# Fitting antibody loops to a FxLYD domain

How can flexible antibody loops grip a surface made mostly of β-strands? Strands offer backbone groups that need precisely placed hydrogen-bond partners, while their side chains mix hydrocarbon with polar and charged groups. Our target, a FxLYD domain-containing protein from Bordetella pertussis, poses this problem to an antibody Fv.

Target sequence: MTGSLSNQGAKRIGRAWVVFALYDSQGREIGRVKEQSIGPIAPGEIWQIRSTTPQPFERFSAIEIKAE

Starting design: VH: EVQLVESGGGLIQPGGSLRLSCSASEFSISDNIMTWVRQAPGKGLEWVSIIFFGLSPEYADSVKGRFSISRDDSRNTLYLQMNSLRAEDTAVYYCARSPIGFSDVELVSPIDIWGQGTMVTVSS VL: QSALTQPPSASGSPGQSVTISCTGTRSDVGGYDYVSWYQQHPGKAPKLIISENSKRPSGVPARFSGSKSGNRASLTVSGLQTEDEADYYCSSRGPPPLATVFGTGTKVTVL

Modelled complex:
């Protein structure tokens, strides 16, 4: 699971995170994975999101994307 | 010039299939949310599907199980496979780009580039 | 899909101002998120005219302005010109967070 998010504002972001929900073939949620920025994200900087899980799944969705 | 060009629309009978293509110029689709948005004649805008990096695609409930979004990063091309078409799928289909990021601490993903659309007509 | 509520129409004479509202219908959309606005002329694709509630992309005339207070966003077209006759849509993030929710649309007529 990969993606990128930029800081398009003028202020430093202290941290950012995403929560992925994992689903089986019947559409049932079977787990969640949270990924968080290593450090702050400066204006114009890009946060590269990389997430892996040993848990097998059929589908996943980003259900929460936040910053502070 | 940064642009998106859709193709593959046409007239099809209910139950039929069509594959829409969207070619991007002068930017990489892999760095953006790519979206299909449709508009039935005389009606408003309705998002259909999104794809972003290695995330699982998301679909509007009205098309789940019938439509499939994909992309070919080497050809810089987005696709929408439409199966089991119904009369209510009749619309202009737009390909769209949303650069995603934070402004302050809020997530923003405006659609800053739209294609000109391709018409899909599902009629007996 | 849930939609943001807009008036179906608005009108004004050349040189006047027209304001279009955009109100969230659920607490999780249109309330506190940034709102974008799109202009669509007949037979044409939509065009982004406002992002982040009030930010104009390059090339959009200053007579287009946006604001947001609570769950209500507004687009104002001042100094109305005949080419401003178009449909206008607001949008925000939907559930899921990566999707877009559109408003119901407003047809602006220049009298």
């Amino acid at each position: 699971m990969t993606g990128s998010l930029s800081n398009q504002g003028a202020k430093r972001i202290g941290r950012a995170w995403v929560v992925f929900a994992l689903y089986d073939s019947q559409g049932r949620e079977i787990g969640r994975v949270k990924e968080q920025s290593i450090g702050p994200i400066a204006p114009g900087e890009i946060w590269q999101i990389r997430s892996t899980t040993p848990q097998p799944f059929e589908r996943f969705s980003a259900i929460e994307i936040k910053a502070e | 010039e940064v642009q998106l060009v859709e193709s593959g629309g046409g007239l099809i009978q209910p139950g039929g299939s069509l594959r829409l293509s969207c070619s991007a110029s002068e930017f990489s689709i892999s760095d953006n949310i790519m979206t299909w948005v449709r508009q039935a004649p005389g009606k408003g805008l309705e998002w259909v599907s999104i794809i972003f990096f290695g995330l699982s695609p998301e679909y509007a409930d009205s098309v789940k199980g019938r439509f499939s979004i994909s992309r070919d990063d080497s050809r810089n091309t987005l696709y929408l496979q439409m199966n089991s078409l119904r009369a209510e799928d009749t619309a202009v289909y737009y390909c769209a780009r949303s650069p995603i990021g934070f402004s302050d601490v809020e997530l923003v993903s405006p659609i800053d580039i739209w294609g000109q659309g391709t018409m899909v007509t599902v009629s007996s | 899909q849930s939609a943001l509520t807009q008036p179906p129409s608005a009108s004004g004479s050349p040189g006047q101002s027209v304001t279009i509202s955009c109100t969230g219908t659920r607490s999780d959309v249109g309330g506190y998120d940034y709102v974008s606005w799109y202009q669509q002329h007949p037979g044409k694709a939509p065009k982004l005219i406002i992002s982040e509630n009030s930010k104009r992309p390059s090339g959009v005339p200053a007579r287009f302005s946006g604001s947001k207070s609570g769950n209500r966003a507004s687009l104002t077209v001042s100094g109305l010109q005949t080419e401003d006759e178009a449909d206008y849509y607001c949008s925000s993030r939907g559930p899921p967070p990566l999707a877009t929710v559109f408003g119901t649309g407003t047809k602006v007529t220049v009298l």

All structures and binding outcomes here are computational estimates, and none has been measured. Binder residues are marked HC (heavy chain) or LC (light chain) and numbered sequentially along each chain, without an antibody numbering scheme; unmarked residues are the target's.

At the start, CDR-H2 lies against target Thr2 to Ser4, Phe20, Phe60 and Ser61. CDR-H3 reaches Leu5, the loop that follows and the C-terminal strand, where CDR-L3 also rests. Each round tests a replacement against the parent, the best design so far.

## Round 1: HC Phe102Gln

Of the two, the parent and the HC Phe102Gln variant, the predicted better binder is the parent, by far. The CDR-H3 phenyl ring nestles among target Leu5, Ile13, Ala16, Ile65, Lys66 and Ala67, while the residue's backbone hydrogen-bonds to Ser6, Gln8 and Gly9. The variant has no reliable pose, probably because a polar amide cannot fill this largely hydrophobic pocket.

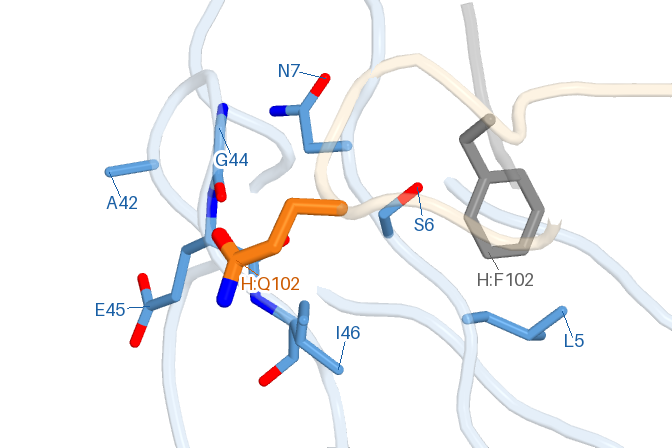
HC Phe102Gln overlaid on the parent's pose near target Leu5, Ser6, Asn7 and Ile46, with the old side chain gray, the new one orange and target residues blue. The close-ups each come from a single predicted structure, whose polar contacts are dashed; only those that persist from model to model count as bonds in the text.

## Round 2: HC Gly101Leu

HC Gly101Leu is predicted to weaken binding greatly. The CDR-H3 glycine only grazes target Ser6 and Gln8, and with leucine the complex cannot be modelled confidently. A branched aliphatic group may suit these polar neighbours poorly, but the contacts do not settle the cause.

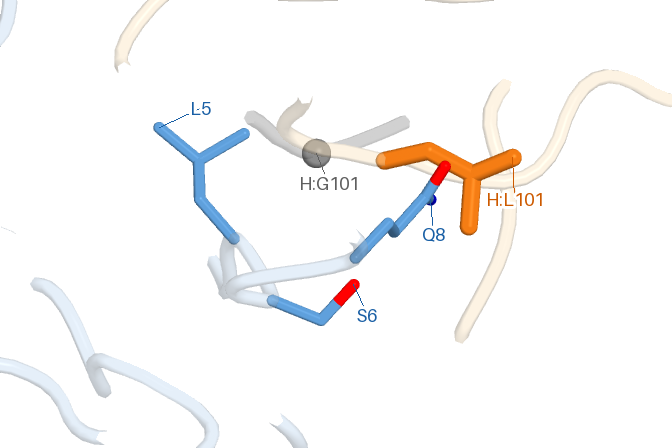
HC Gly101Leu overlaid on the parent's pose beside target Leu5, Ser6 and Gln8.

## Round 3: HC Gly54Ala

With HC Gly54Ala, the complex is expected to form more readily. In CDR-H2, glycine merely brushes target Met1, Thr2 and Phe60. Alanine packs against Thr2, and HC Phe52 gains contact with Leu5. The methyl group plausibly fills a small gap and steadies the loop. This variant becomes the parent.

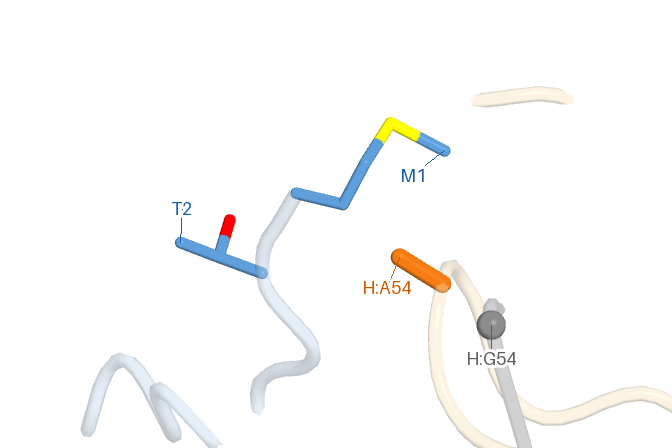
HC Gly54Ala beside target Met1 and Thr2.

## Round 4: HC Phe52Asp

For HC Phe52Asp, the predicted binding outlook is negative. The ring rests on target Ser4 and Leu5, whereas aspartate finds no lasting partner. Elsewhere, HC Phe53 trades Ser4 for Leu5, HC Ile100 gains a backbone hydrogen bond to Ser6, and HC Leu55 leaves Phe20 and Phe60. A short carboxylate seems a poor substitute for nonpolar cover over Leu5.

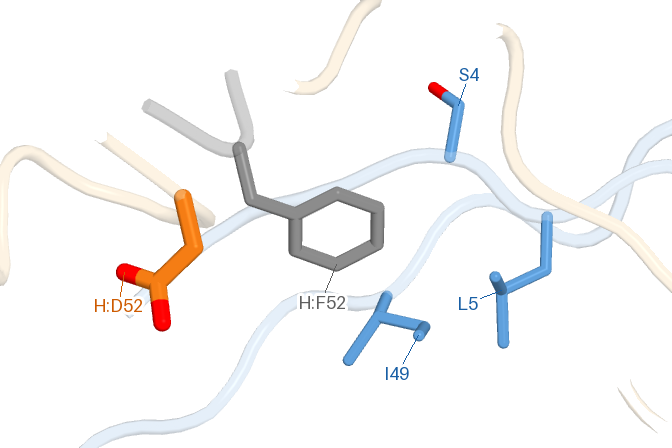
HC Phe52Asp near target Ser4, Leu5 and Ile49.

## Round 5: HC Ala54Asn

HC Ala54Asn is predicted to leave the binder holding the target less tightly. Packing on target Thr2 gives way to a hydrogen bond with the same residue. An amide must shed water to form such a bond, so the exchange may return less than the methyl contact provides.

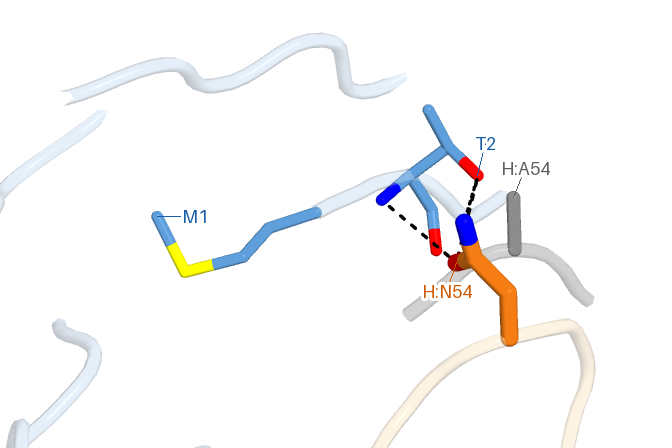
HC Ala54Asn beside target Met1 and Thr2.

## Round 6: HC Gly101Tyr

The HC Gly101Tyr replacement helps predicted binding. Where glycine skims target Leu5, Ser6 and Gln8, tyrosine packs on Gln8. HC Leu107 also gains Leu5, although HC Phe53 loses Ser4 and HC Phe102 loses its backbone bond to Gly9.

Bulk alone therefore cannot explain the leucine result. A flat ring may lie along glutamine in a way that a branched chain cannot. The tyrosine is carried forward.

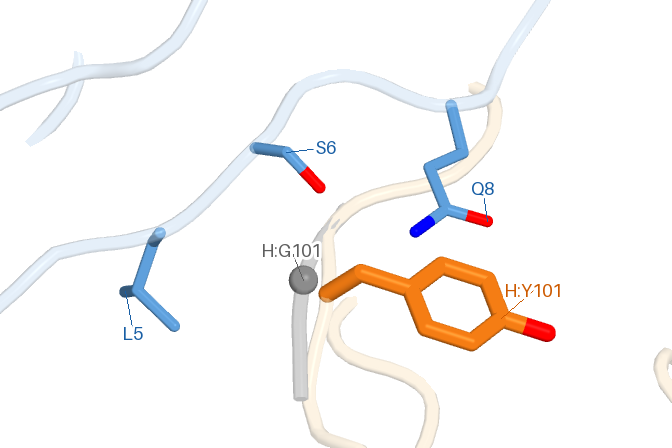
HC Gly101Tyr beside target Leu5, Ser6 and Gln8.

## Round 7: HC Pro99Ser

Between the parent and the HC Pro99Ser variant, neither is predicted to bind appreciably better. Both proline and serine lack steady target contact at this CDR-H3 position, which may explain the tolerance, even though HC Ile100 slips off Leu5. The parent stays.

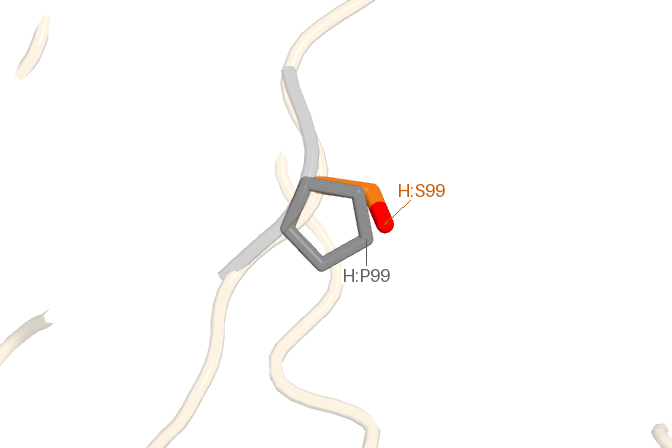
HC Pro99Ser, with no target residue close enough to draw.

## Round 8: HC Leu55Thr

HC Leu55Thr strengthens modelled binding. Leucine lies against target Met1, Phe20 and Phe60, while threonine scarcely reaches Phe60. However, HC Phe53 now gains Thr2, Phe20 and Ile49. The smaller residue apparently lets its aromatic neighbour settle onto the hydrophobic patch, so giving up contacts at one position can benefit the whole loop. This variant becomes the parent.

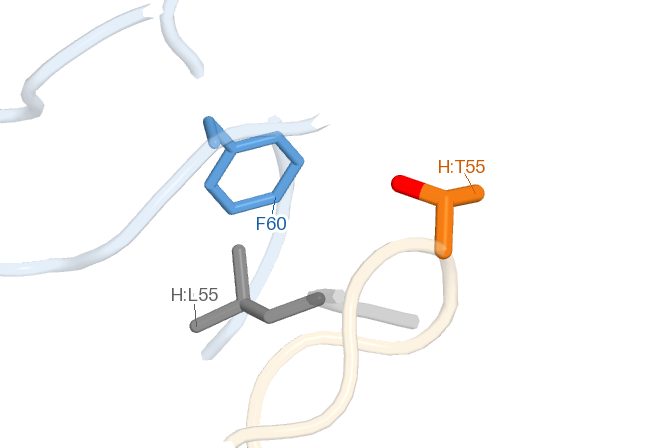
HC Leu55Thr near target Phe60, with the old binder overlaid on the new pose.

## Round 9: HC Val105Pro

If the binder undergoes HC Val105Pro, the complex is expected to form far less readily. Valine sits against target Ala67 and Glu68 at the end of the C-terminal strand, and the variant yields no dependable pose. Proline restricts the backbone and removes its NH, which may distort CDR-H3.

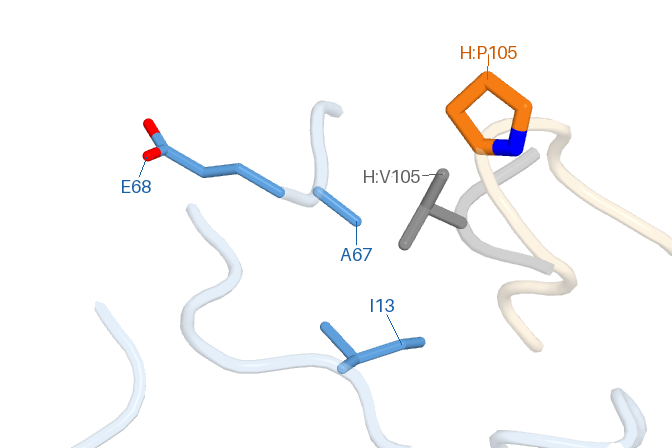
HC Val105Pro near target Ile13, Ala67 and Glu68.

## Round 10: HC Phe53Arg

The computed outlook for HC Phe53Arg is unfavorable. Phenylalanine spans target Thr2, Gly3, Phe20, Ile49 and Phe60, but arginine only brushes Thr2 and Gly3. HC Phe52 loses Leu5, and HC Glu58 loses its hydrogen bond to the Ala62 backbone.

HC Thr55 picks up Phe20, and HC Ser56 gains Arg59 and a backbone bond to Phe60, evidently without compensating. The hydrophobic patch probably disfavors a charged group.

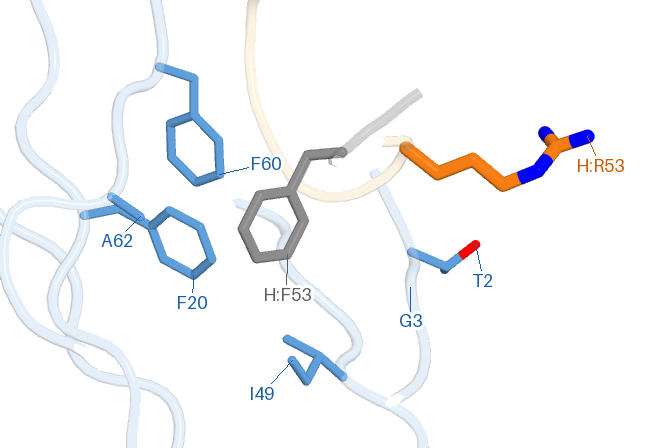
HC Phe53Arg near target Thr2, Gly3, Phe20, Ile49 and Phe60.

## Round 11: HC Phe53Ile

HC Phe53Ile is expected to loosen the binder's hold. Of the ring's partners, isoleucine keeps only target Gly3, and HC Phe52 again loses Leu5. Hydrophobicity alone appears insufficient: reaching Phe20, Ile49 and Phe60 seems to take the length and breadth of a ring.

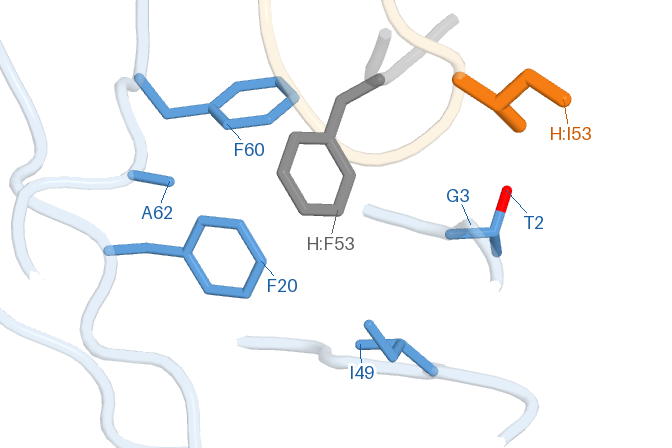
HC Phe53Ile near target Gly3, Phe20, Ile49 and Phe60.

## Round 12: HC Ser103Val

The HC Ser103Val replacement is roughly neutral for predicted binding. Serine lightly touches target Gly9, while valine packs on Gln8. Extra hydrocarbon against this polar loop residue, already contacted by HC Tyr101, may offer little. The serine stays.

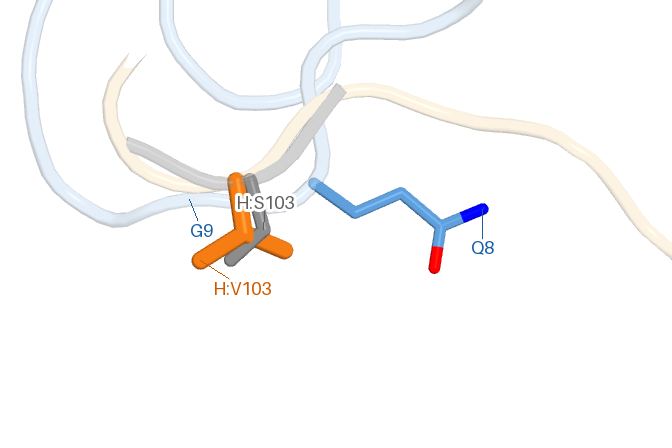
HC Ser103Val beside target Gln8 and Gly9.

## Round 13: LC Pro97Leu

Of the parent and the LC Pro97Leu variant, the parent is predicted to bind better. Both side chains lie along target Ala62, Ile63, Glu64 and Ile65, so the visible differences arise in CDR-H2. HC Phe52 loses Leu5 and HC Phe53 loses Phe20 and Ile49, while HC Thr55 gains Phe20 and HC Ser56 gains Arg59 and a backbone bond to Phe60. The compact proline in CDR-L3 may help set how the whole Fv sits.

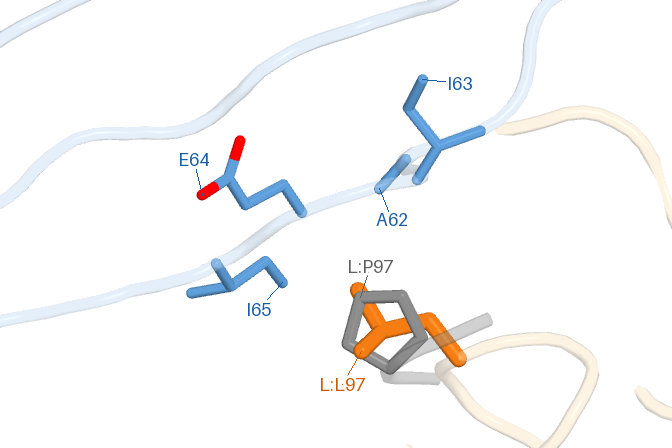
LC Pro97Leu along target Ala62, Ile63, Glu64 and Ile65.

## Round 14: HC Tyr101Arg

HC Tyr101Arg sharply weakens predicted binding. Tyrosine rests on target Gln8, but the arginine variant cannot be placed with confidence. Together with the leucine result, this suggests that a rigid aromatic face matters more here than size or polarity alone.

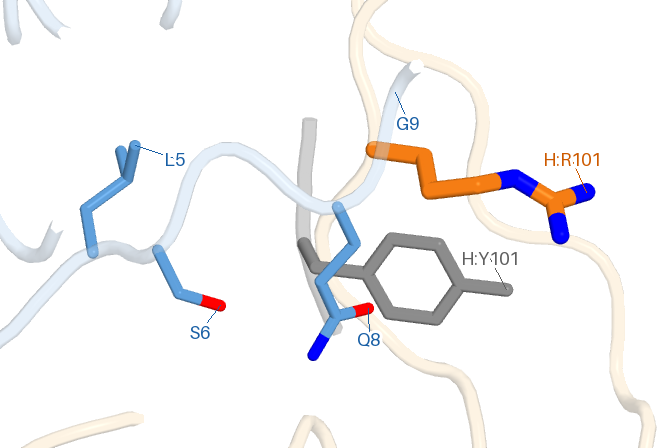
HC Tyr101Arg near target Leu5, Ser6, Gln8 and Gly9.

## Round 15: HC Leu107Pro

With HC Leu107Pro, the complex is predicted to form less readily. This CDR-H3 leucine bridges target Leu5 and Ile65. Proline retains only Ile65, though LC Leu98 gains Ala62. The shorter side chain presumably cannot cover both hydrophobic residues.

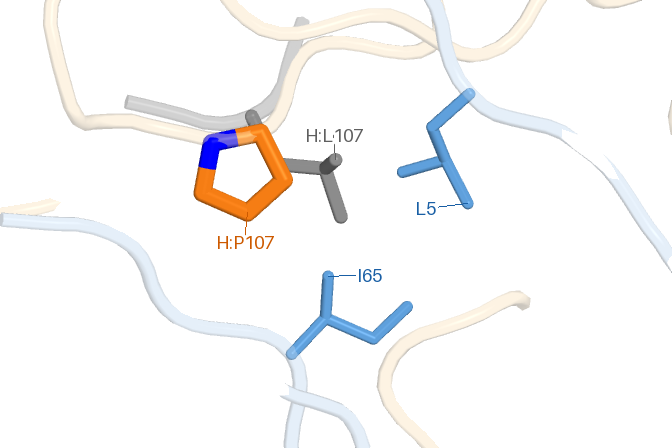
HC Leu107Pro near target Leu5 and Ile65.

## Round 16: HC Leu107Lys

For HC Leu107Lys, the modelled outlook is strongly negative. No trustworthy pose emerges once lysine replaces the bridge between target Leu5 and Ile65. Lysine has the length, but burying its charge between nonpolar side chains would be costly, which may explain why it fares worse than proline.

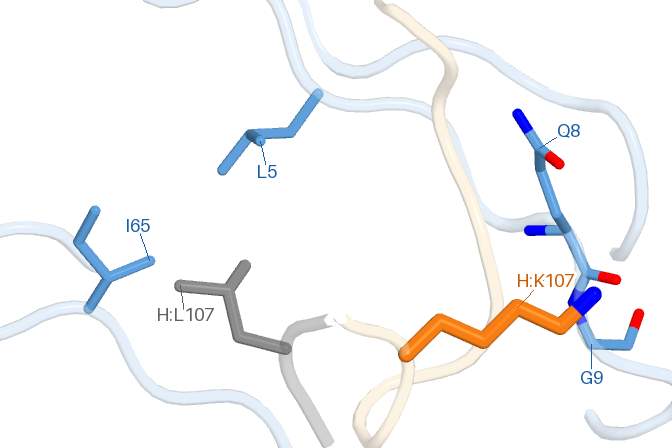
HC Leu107Lys overlaid on the parent's pose near target Leu5, Gln8, Gly9 and Ile65.

## Round 17: LC Pro97Ile

LC Pro97Ile is predicted to leave the binder less tightly bound. Isoleucine keeps target Ile63, Glu64 and Ile65 but loses Ala62. HC Thr55 and HC Ser56 make the same gains as with LC Pro97Leu, yet HC Phe52 loses Leu5, and HC Phe53 and HC Ser56 stop packing on Phe60. Again, replacing proline seems to shift the heavy chain's seating.

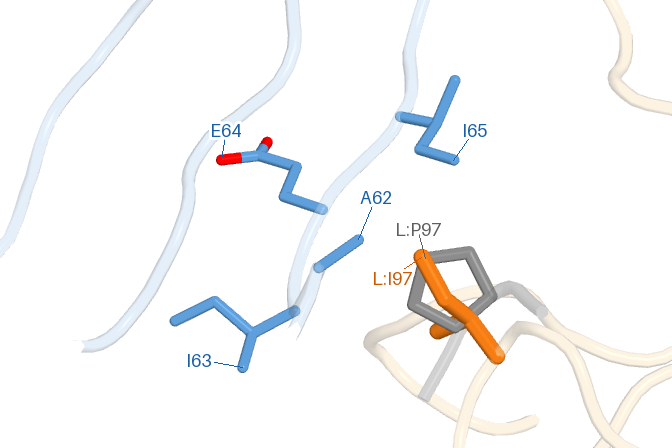
LC Pro97Ile along target Ala62, Ile63, Glu64 and Ile65.

## What the target wants from a binder

The best design carries HC Gly54Ala + Leu55Thr + Gly101Tyr. It has a confidently modelled interface and is predicted to bind far better than the starting design.

Final design: VH: EVQLVESGGGLIQPGGSLRLSCSASEFSISDNIMTWVRQAPGKGLEWVSIIFFATSPEYADSVKGRFSISRDDSRNTLYLQMNSLRAEDTAVYYCARSPIYFSDVELVSPIDIWGQGTMVTVSS VL: QSALTQPPSASGSPGQSVTISCTGTRSDVGGYDYVSWYQQHPGKAPKLIISENSKRPSGVPARFSGSKSGNRASLTVSGLQTEDEADYYCSSRGPPPLATVFGTGTKVTVL

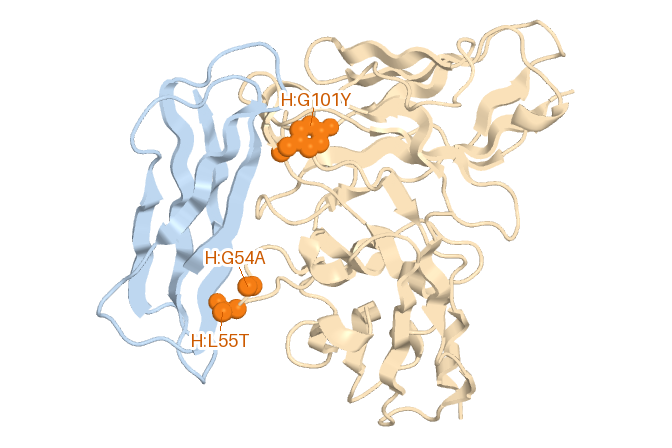
The final complex, with the target pale blue, the binder pale orange and side chains that differ from the start as orange spheres.

The predictions favor aromatic rings on the target's hydrophobic patches: HC Phe102 in the pocket around Leu5, Ile13 and Ile65, HC Phe53 across Phe20, Ile49 and Phe60, and HC Phe52 on Leu5. They also favor tyrosine at HC 101 against Gln8, leucine at HC 107 between Leu5 and Ile65, and valine at HC 105 by the strand's end. Compact residues do best in supporting roles, with alanine at HC 54, threonine at HC 55 and proline at LC 97.

Hydrogen bonds from HC Ser56, HC Glu58 and the HC Phe102 backbone complete the modelled interface, although their contribution is not tested separately. HC 99 and HC 103 tolerate the replacements tried.

The predictions argue against polar or charged groups at the hydrophobic anchors, proline at HC 105 or HC 107, leucine or arginine at HC 101, and larger aliphatic residues at LC 97. They also caution against changes that add a local contact while drawing the CDR-H2 rings off the target.